# Reading a minibinder's interface with an Anopheles RNA methyltransferase

The starting design is a helical minibinder of 91 residues that rests its first two helices against an RNA methyltransferase from Anopheles. All structures and binding effects described here are computed, not measured.

Target sequence: MGESNEQVKHGNYHNYYKFRAEDSIRADILAQHLAALWRSCEPPAGAIHLLDVGCNSGQFTAKVRQIVQQVSKGTPAVCAVGLDIDQELCERGSAEFPDIEFISGNLLEITDREEVKPMDDPIERCMKARNINQFDVICCFSVLMYVHLNGGDAGLRRVLDYLCSKGKFLIIELQSWQKYRDQVRRLKRDAGETYPQYTGLQWRGNGGALEGCITSYVQSNGMELVAESAEKTEFDRQLIFFKNKRTI

Starting binder: SKEEEEKVVKKLRAILKELQDLIEKFYAEGLGEEELEDVMDVAKEAAMYFEYHKSLVKDPKLRARVDRLLKEAEEAHKAFMKKVAEEKARN

Here is the predicted structure of the unmutated complex.
């Protein structure tokens, strides 16, 4: 069975992990930097809460959970939540990793609040059920390109605002502008479709220009850039670590 | 299954056609860096897709086309590197 138009449009390939060897480079970088950043931190009073945005079927979500457990002082429980737009992937994740909560949802829709319906936000419901006001860690690995292509600059900003408001640490792996061009070409080839917002994007460009727009916006949104990995992941990207500057 | 083989072959042919078109564009537009990056991206996709589905791609002409276009992508890369080296030597 080939990919559906929606799978291509949102980058939710059901067989994606079969094309890639199980990797550990991103995991190693994540472990090294989290260990360093948390060396002098107070342990949390309770569990550590993790949100993995664009979790696919949860394979890397489970690995992130293990890493966070291993690098945390006092070995606290790590409560992981995975978010993905693809319902089938979330169902597969729930079946394989029953101790991780998977939520099917589209951050562009969740953050598009023309109607006031706070109970319709599945992440807010999850947080309320867990009695938390923030996640300790939010991860966005190679997912923000699809948010950006589908929602334009304004949609990406709404999603970044949302994520910055909900996490103590935000860890991102950004796709380069060339990957945007690749994805636009692939969508046209495989589905005969376009991204209507693409030609109007103002946050764009090679040579780090796109990445600079995004990281500057995240920092203007109350986050401090605290690390950039020297090594690149198996996706040829740095991991970028932000910490929320807000007190208490 | 026969239907599965037909879907795989159809997609592989689409990838290869795109690769061929991008290689032609690269040469027509003067060995540009962005055009090469497009070539190399689709060449990588073609190689990975073929390797994953290799048992379903039985037509030897199609297999030969994969090999030929991947080699042409390598030659495009070499041509770009030669252009860069010649420009440095002139400076």
């Amino acid at each position: 069975m080939g990919e559906s138009n929606e799978q291509v449009k949102h980058g939710n390939y059901h067989n994606y992990y079969k094309f890639r060897a199980e990797d550990s480079i991103r995991a190693d970088i994540l472990a090294q930097h989290l260990a360093a950043l948390w060396r002098s931190c107070e342990p949390p009073a309770g569990a550590i809460h993790l949100l993995d945005v664009g979790c696919n079927s949860g394979q890397f979500t489970a690995k992130v959970r293990q890493i966070v457990q291993q690098v945390s002082k006092g070995t606290p429980a790590v409560c992981a939540v995975g978010l993905d737009i693809d319902q089938e992937l979330c169902e597969r994740g729930s079946a394989e990793f029953p101790d991780i909560e998977f939520i099917s949802g589209n951050l562009l829709e969740i953050t598009d609040r023309e109607e006031v319906k706070p109970m319709d936000d599945p992440i807010e419901r999850c947080m309320k059920a867990r009695n938390i006001n923030q996640f300790d860690v939010i991860c966005c690995f190679s997912v923000l390109m699809y948010v950006h292509l589908n929602g334009g600059d304004a949609g990406l900003r709404r999603v970044l605002d949302y994520l910055c408001s909900k996490g103590k640490f935000l860890i991102i792996e950004l796709q380069s502008w060339q990957k945007y061009r690749d994805q636009v070409r692939r969508l046209k080839r495989d589905a005969g479709e376009t991204y209507p917002q693409y030609t109007g994007l103002q946050w764009r460009g090679n040579g780090g220009a796109l990445e600079g727009c995004i990281t500057s916006y995240v920092q203007s949104n109350g986050m401090e850039l605290v690390a950039e990995s020297a090594e690149k992941t198996e996706f040829d990207r740095q991991l970028i670590f932000f910490k929320n500057k807000r007190t208490i | 299954s026969k239907e599965e083989e037909e879907k795989v072959v159809k997609k592989l042919r689409a990838i290869l056609k795109e690769l061929q078109d991008l290689i032609e564009k690269f040469y027509a537009e003067g060995l540009g860096e962005e055009e090469l990056e497009d070539v190399m991206d689709v060449a990588k996709e073609a190689a990975m897709y073929f390797e994953y589905h290799k048992s379903l791609v039985k037509d030897p002409k199609l297999r030969a086309r994969v090999d030929r276009l991947l080699k042409e992508a390598e030659e495009a890369h070499k041509a770009f590197m030669k252009k860069v080296a010649e420009e440095k030597a002139r400076n």

Most contacts fall on a target helix carrying Gln178, Arg181, Asp182, Arg185, Arg186, Arg189 and Asp190. The binder faces it with Glu18 and Leu22 from helix 1 and an acidic stripe along helix 2: Glu34, Glu37, Asp38, Asp41 and Glu45. Farther along, the binder's Met48 and Tyr52 lie against the target's Phe19.

## Helix 1 opposite the arginines

The first step puts alanine in place of the binder's Glu18, which lies against the target's Arg185 and Arg189 and forms salt bridges with both. Carrying this substitution, the design is predicted to be a weaker binder than the start. The variant cannot be placed reliably on the target, but losing those salt bridges is the likely cost.

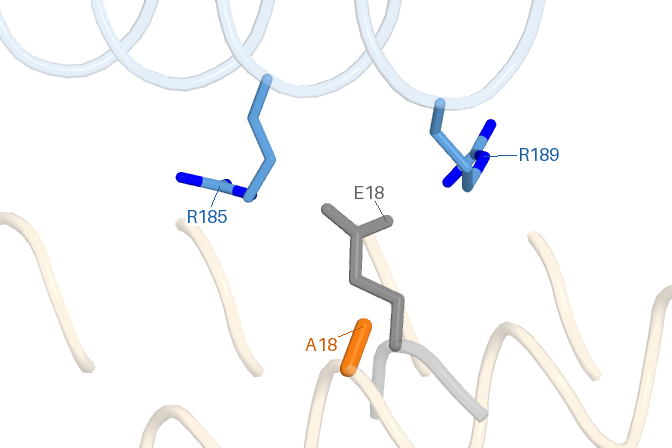
Alanine (orange) in place of Glu18 (gray), overlaid on the earlier pose, with target Arg185 and Arg189 in blue. These views use one predicted model apiece and draw its polar contacts as dashes; the text follows the consensus of the predictions, so the two can differ.

Back on the starting design, aspartate in place of Glu18 offers the same two arginines an acid one carbon shorter. The modelled association is disfavored relative to the start. Again there is no dependable pose. Charge alone seems insufficient, and the position probably needs glutamate's reach too.

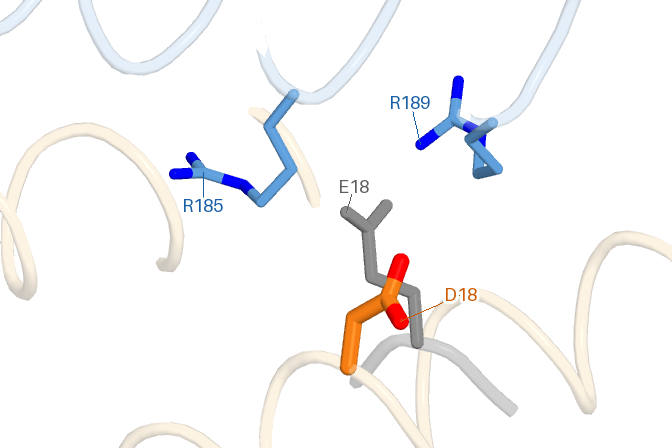
Aspartate in place of Glu18, overlaid on the earlier pose beside target Arg185 and Arg189.

## Along helix 2

Next comes glycine in place of the binder's Met48, which rests on the target's Phe19. This makes predicted binding weaker. No trustworthy pose emerges, so the cause could be lost hydrophobic contact, a helix loosened by glycine, or both.

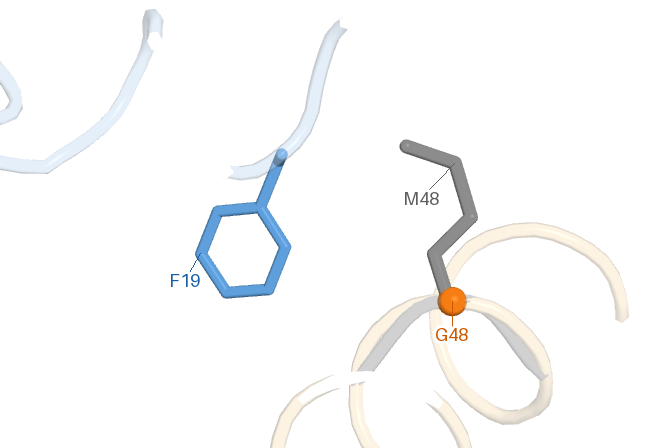
Glycine in place of Met48, overlaid on the earlier pose beside target Phe19.

The binder's Val42 only grazes the target's Arg185. With alanine in place of Val42, computed binding improves, and this becomes the best design so far. Ala42 also grazes Arg185, but its neighbors adjust. Binder Glu37 gains a hydrogen bond to target Asn206, binder Asp41 settles against target Gln178 while losing its salt bridge to Lys179, and binder Asp38 stops packing against target Arg185. A smaller side chain may let the helix seat differently.

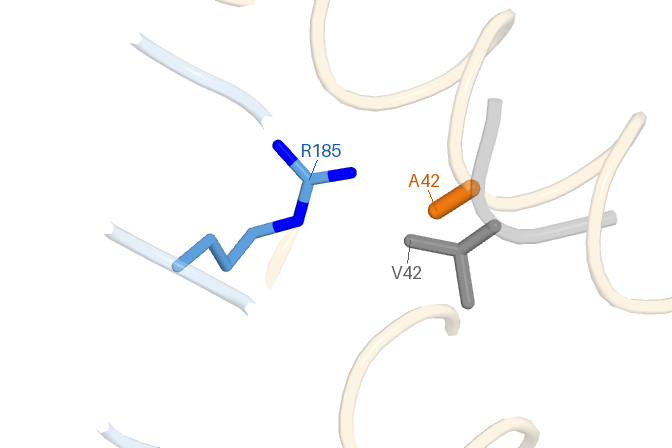
Alanine in place of Val42, with target Arg185.

Keeping Ala42, we put serine in place of Asp41. This aspartate hydrogen-bonds to the target's Gln178 and presses against both it and the similarly charged Asp182. The predicted outcome is a large gain in binding, and Ser41 is carried forward. Serine hydrogen-bonds to Asp182, so the likely explanation is that a repulsion has become an attraction. Even on a surface rich in arginine, an acid can be poorly matched to its nearest neighbor.

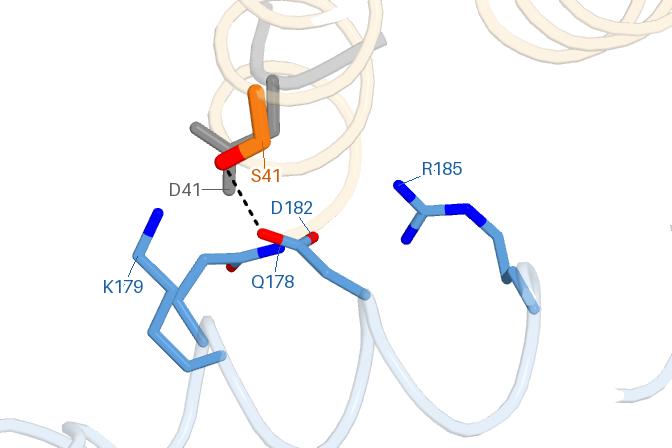
Serine in place of Asp41, with target Gln178, Lys179, Asp182 and Arg185.

## Helix 3 and the start of helix 1

The binder's Phe80, on helix 3, has no lasting contact with the target. If we introduce tyrosine in place of Phe80, we see steady binding in the prediction, so phenylalanine stays. Tyrosine makes no lasting contact either, which presumably leaves its hydroxyl nothing to contribute.

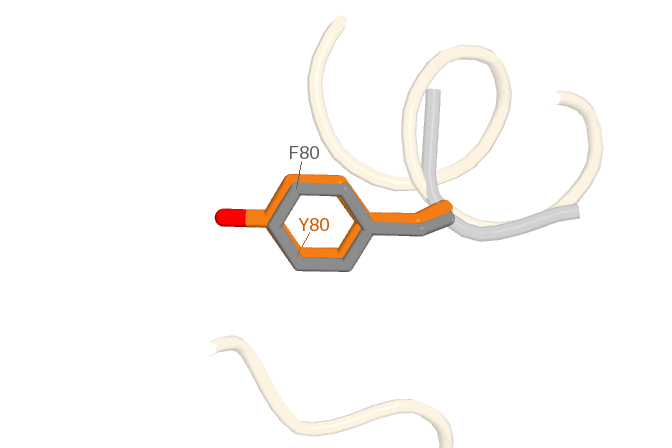
Tyrosine in place of Phe80, with no target residue near enough to show.

Now take arginine in place of the binder's Lys7, which lies against the target's Met1. Carrying it, the design is predicted to bind no differently from the best design so far, and Lys7 stays. Arginine just brushes the target's Met1 and Gly2, and exchanging positive side chains beside a chain end probably matters little.

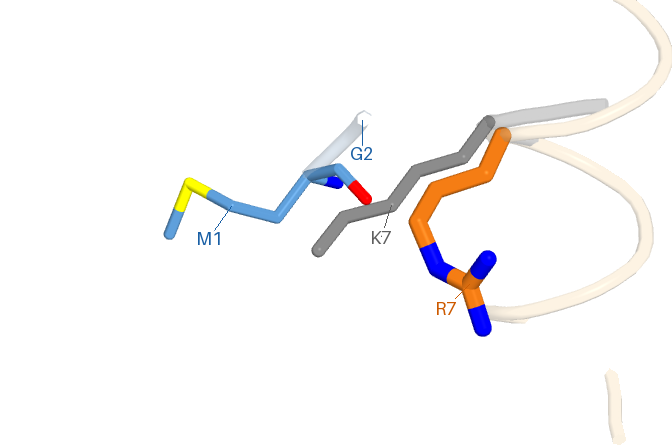
Arginine in place of Lys7, with target Met1 and Gly2.

## Around the charged patch

Glycine in place of the binder's Glu37 removes a side chain that now only skims the target's Gln178 and Asn206. The computed association is favored over the best design so far, so Gly37 joins Ser41 and Ala42. Glycine still skims Gln178, while the binder shifts and its Tyr52 gains packing against the target's Phe19. Removing bulk here may allow a better fit farther along the helix.

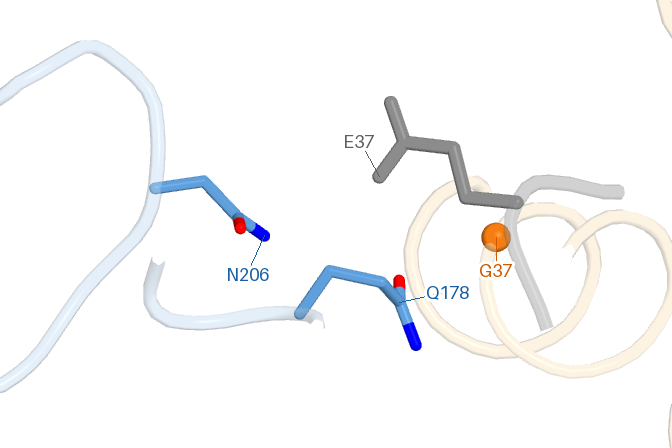
Glycine in place of Glu37, with target Gln178 and Asn206.

Nearby, valine in place of Glu35 changes a binder residue with no persistent target contact. This makes predicted binding no different, and it is not kept. Valine finds no partner either, suggesting that the position lies outside the working interface.

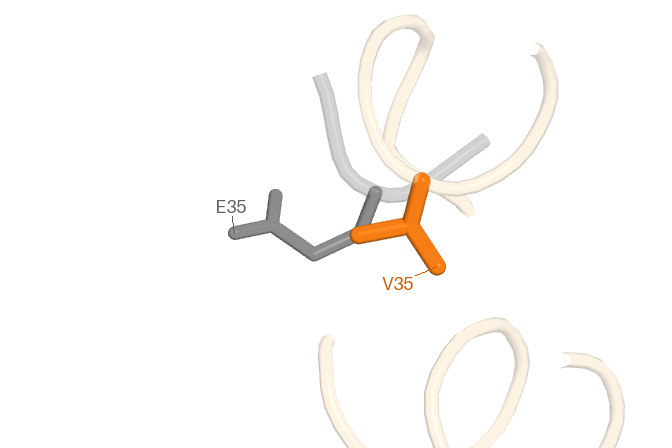
Valine in place of Glu35, with no target residue within drawing distance.

In the best design so far, Lys11 forms a salt bridge with the target's Asp190 while sitting near the positive Arg186 and Arg189. With leucine in place of Lys11, modelled binding is reduced. Leucine rests on the target's Met1, and the binder's Tyr49 picks up contact with target Phe19. Apparently these contacts and the relief from repulsion do not repay the lost salt bridge.

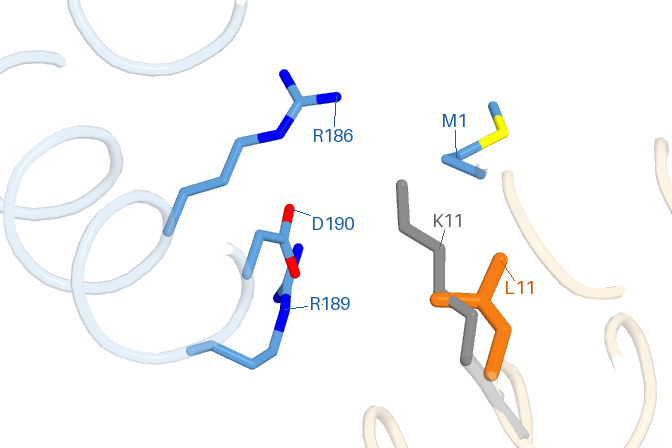
Leucine in place of Lys11, with target Met1, Arg186, Arg189 and Asp190.

Lysine in place of Glu34 reverses the charge of a binder residue that lies along the target's Arg181 and forms a salt bridge with it. The predicted outcome is a large loss of binding. The variant has no reliable pose, but a positive charge facing an arginine is a plausible cause.

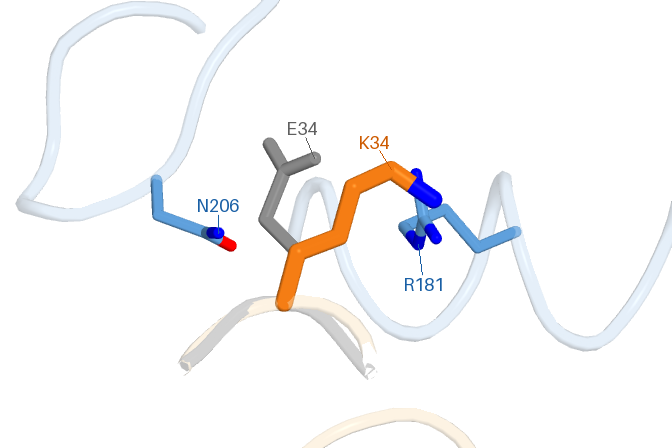
Lysine in place of Glu34, overlaid on the earlier pose beside target Arg181 and Asn206.

## The nonpolar contacts

The binder's Leu22 leans on the target's Arg185, whose side chain offers a hydrocarbon stretch as well as a charge. If we introduce tryptophan in place of Leu22, we see much looser predicted binding. Tryptophan still touches Arg185, but the binder's Asp38 loses its salt bridge to that arginine. The bulky ring probably disturbs the arrangement that lets several binder residues share it.

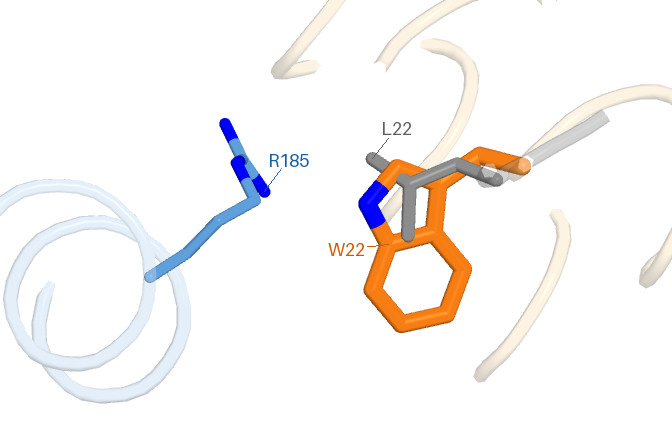
Tryptophan in place of Leu22, with target Arg185.

The binder's Tyr52 lies against the target's Lys18 and Phe19 and hydrogen-bonds to the Lys18 backbone. Carrying isoleucine in place of Tyr52, the design is expected to bind about as well as the best design so far, and tyrosine stays. Isoleucine holds no consistent target contact, so the contacts do not explain this tolerance.

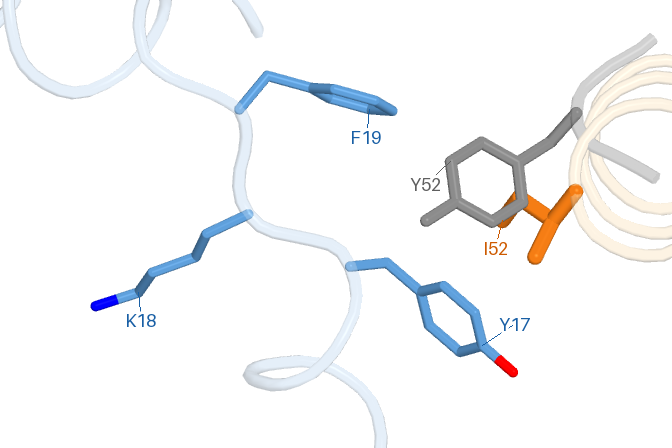
Isoleucine in place of Tyr52, with target Tyr17, Lys18 and Phe19.

## Along the target's arginine-rich helix

Isoleucine in place of the binder's Glu18 puts a branched hydrocarbon where the acid pairs with target Arg185 and Arg189. The modelled association is strongly disfavored relative to the best design so far, and no pose can be trusted. Together with alanine and aspartate, this suggests that neither bulk nor charge alone can replace a long acidic side chain.

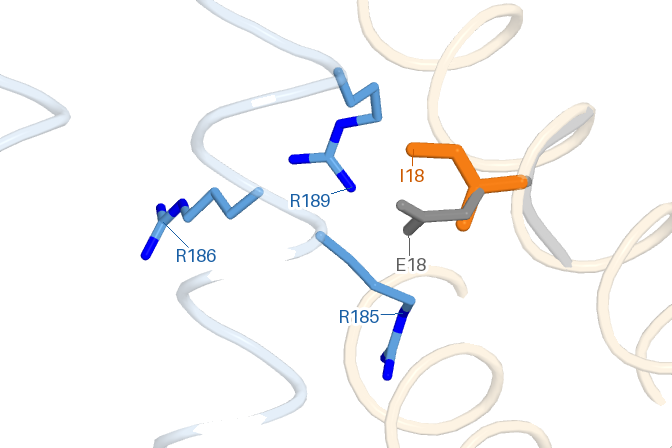
Isoleucine in place of Glu18, overlaid on the earlier pose beside target Arg185, Arg186 and Arg189.

Tyrosine in place of Gly37 adds a ring where the binder only skims the target's Gln178. This makes computed binding weaker. Tyrosine manages just glancing contact with target Gln178 and Asn206, much as glutamate did. Both fare worse than glycine, so the position seems to favor leaving room.

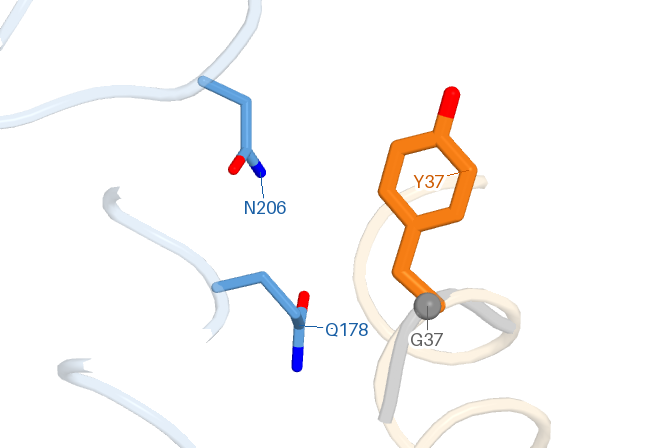
Tyrosine in place of Gly37, with target Gln178 and Asn206.

Aspartate in place of the binder's Glu34 shortens the acid paired with target Arg181. Predicted binding is essentially unchanged, and glutamate stays. Aspartate trades the salt bridge for a hydrogen bond to the target's Asn206. Given the lysine result, a compatible charge appears to matter more here than one particular pairing.

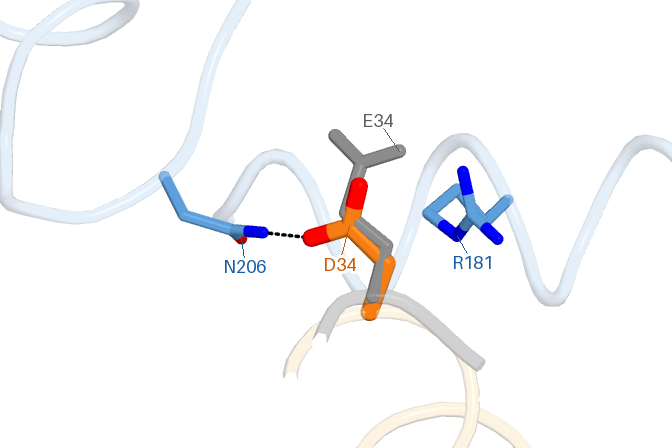
Aspartate in place of Glu34, with target Arg181 and Asn206.

Threonine in place of Ile15 alters a binder residue in faint contact with the target's Arg189. The computed outcome is a loss of binding. Threonine keeps the same faint contact, so the interface offers no clear explanation. A smaller, more polar residue might support the binder's own fold less well.

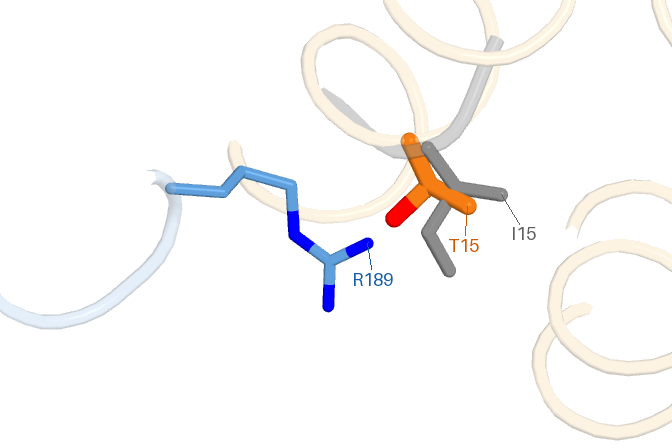
Threonine in place of Ile15, with target Arg189.

## The whole interface

The best design overall carries glycine in place of Glu37, serine in place of Asp41 and alanine in place of Val42. It is predicted to bind far better than the start, with a confidently modelled interface.

Final binder: SKEEEEKVVKKLRAILKELQDLIEKFYAEGLGEEELGDVMSAAKEAAMYFEYHKSLVKDPKLRARVDRLLKEAEEAHKAFMKKVAEEKARN

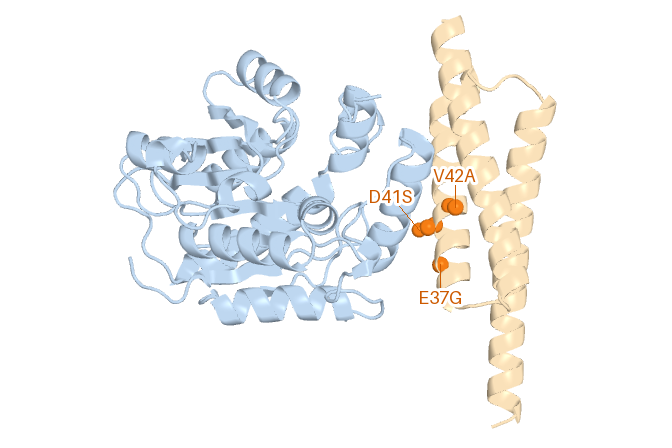
The final complex, with the target pale blue, the binder pale orange and the side chains that differ from the start as orange spheres.

The predictions favor a binder that meets this target's arginines with well-placed acids: glutamate specifically at position 18 for Arg185 and Arg189, and either glutamate or aspartate at 34, near Arg181. The binder's Asp38 and Glu45 also form salt bridges, though neither is varied here. Opposite the target's own acids the preference changes, to a small neutral hydrogen-bond donor at 41 for Asp182 and lysine at 11 for Asp190.

Elsewhere on the binder, they favor small residues at 37 and 42 and keeping Ile15, Leu22 and Met48, although Met48 is tested only in the starting design. Positions 7, 35, 52 and 80 each tolerate the one alternative tried. The changes to avoid most are removing the acid at 18, putting a bulky ring at 22, placing a positive charge at 34 and leaving an acid at 41.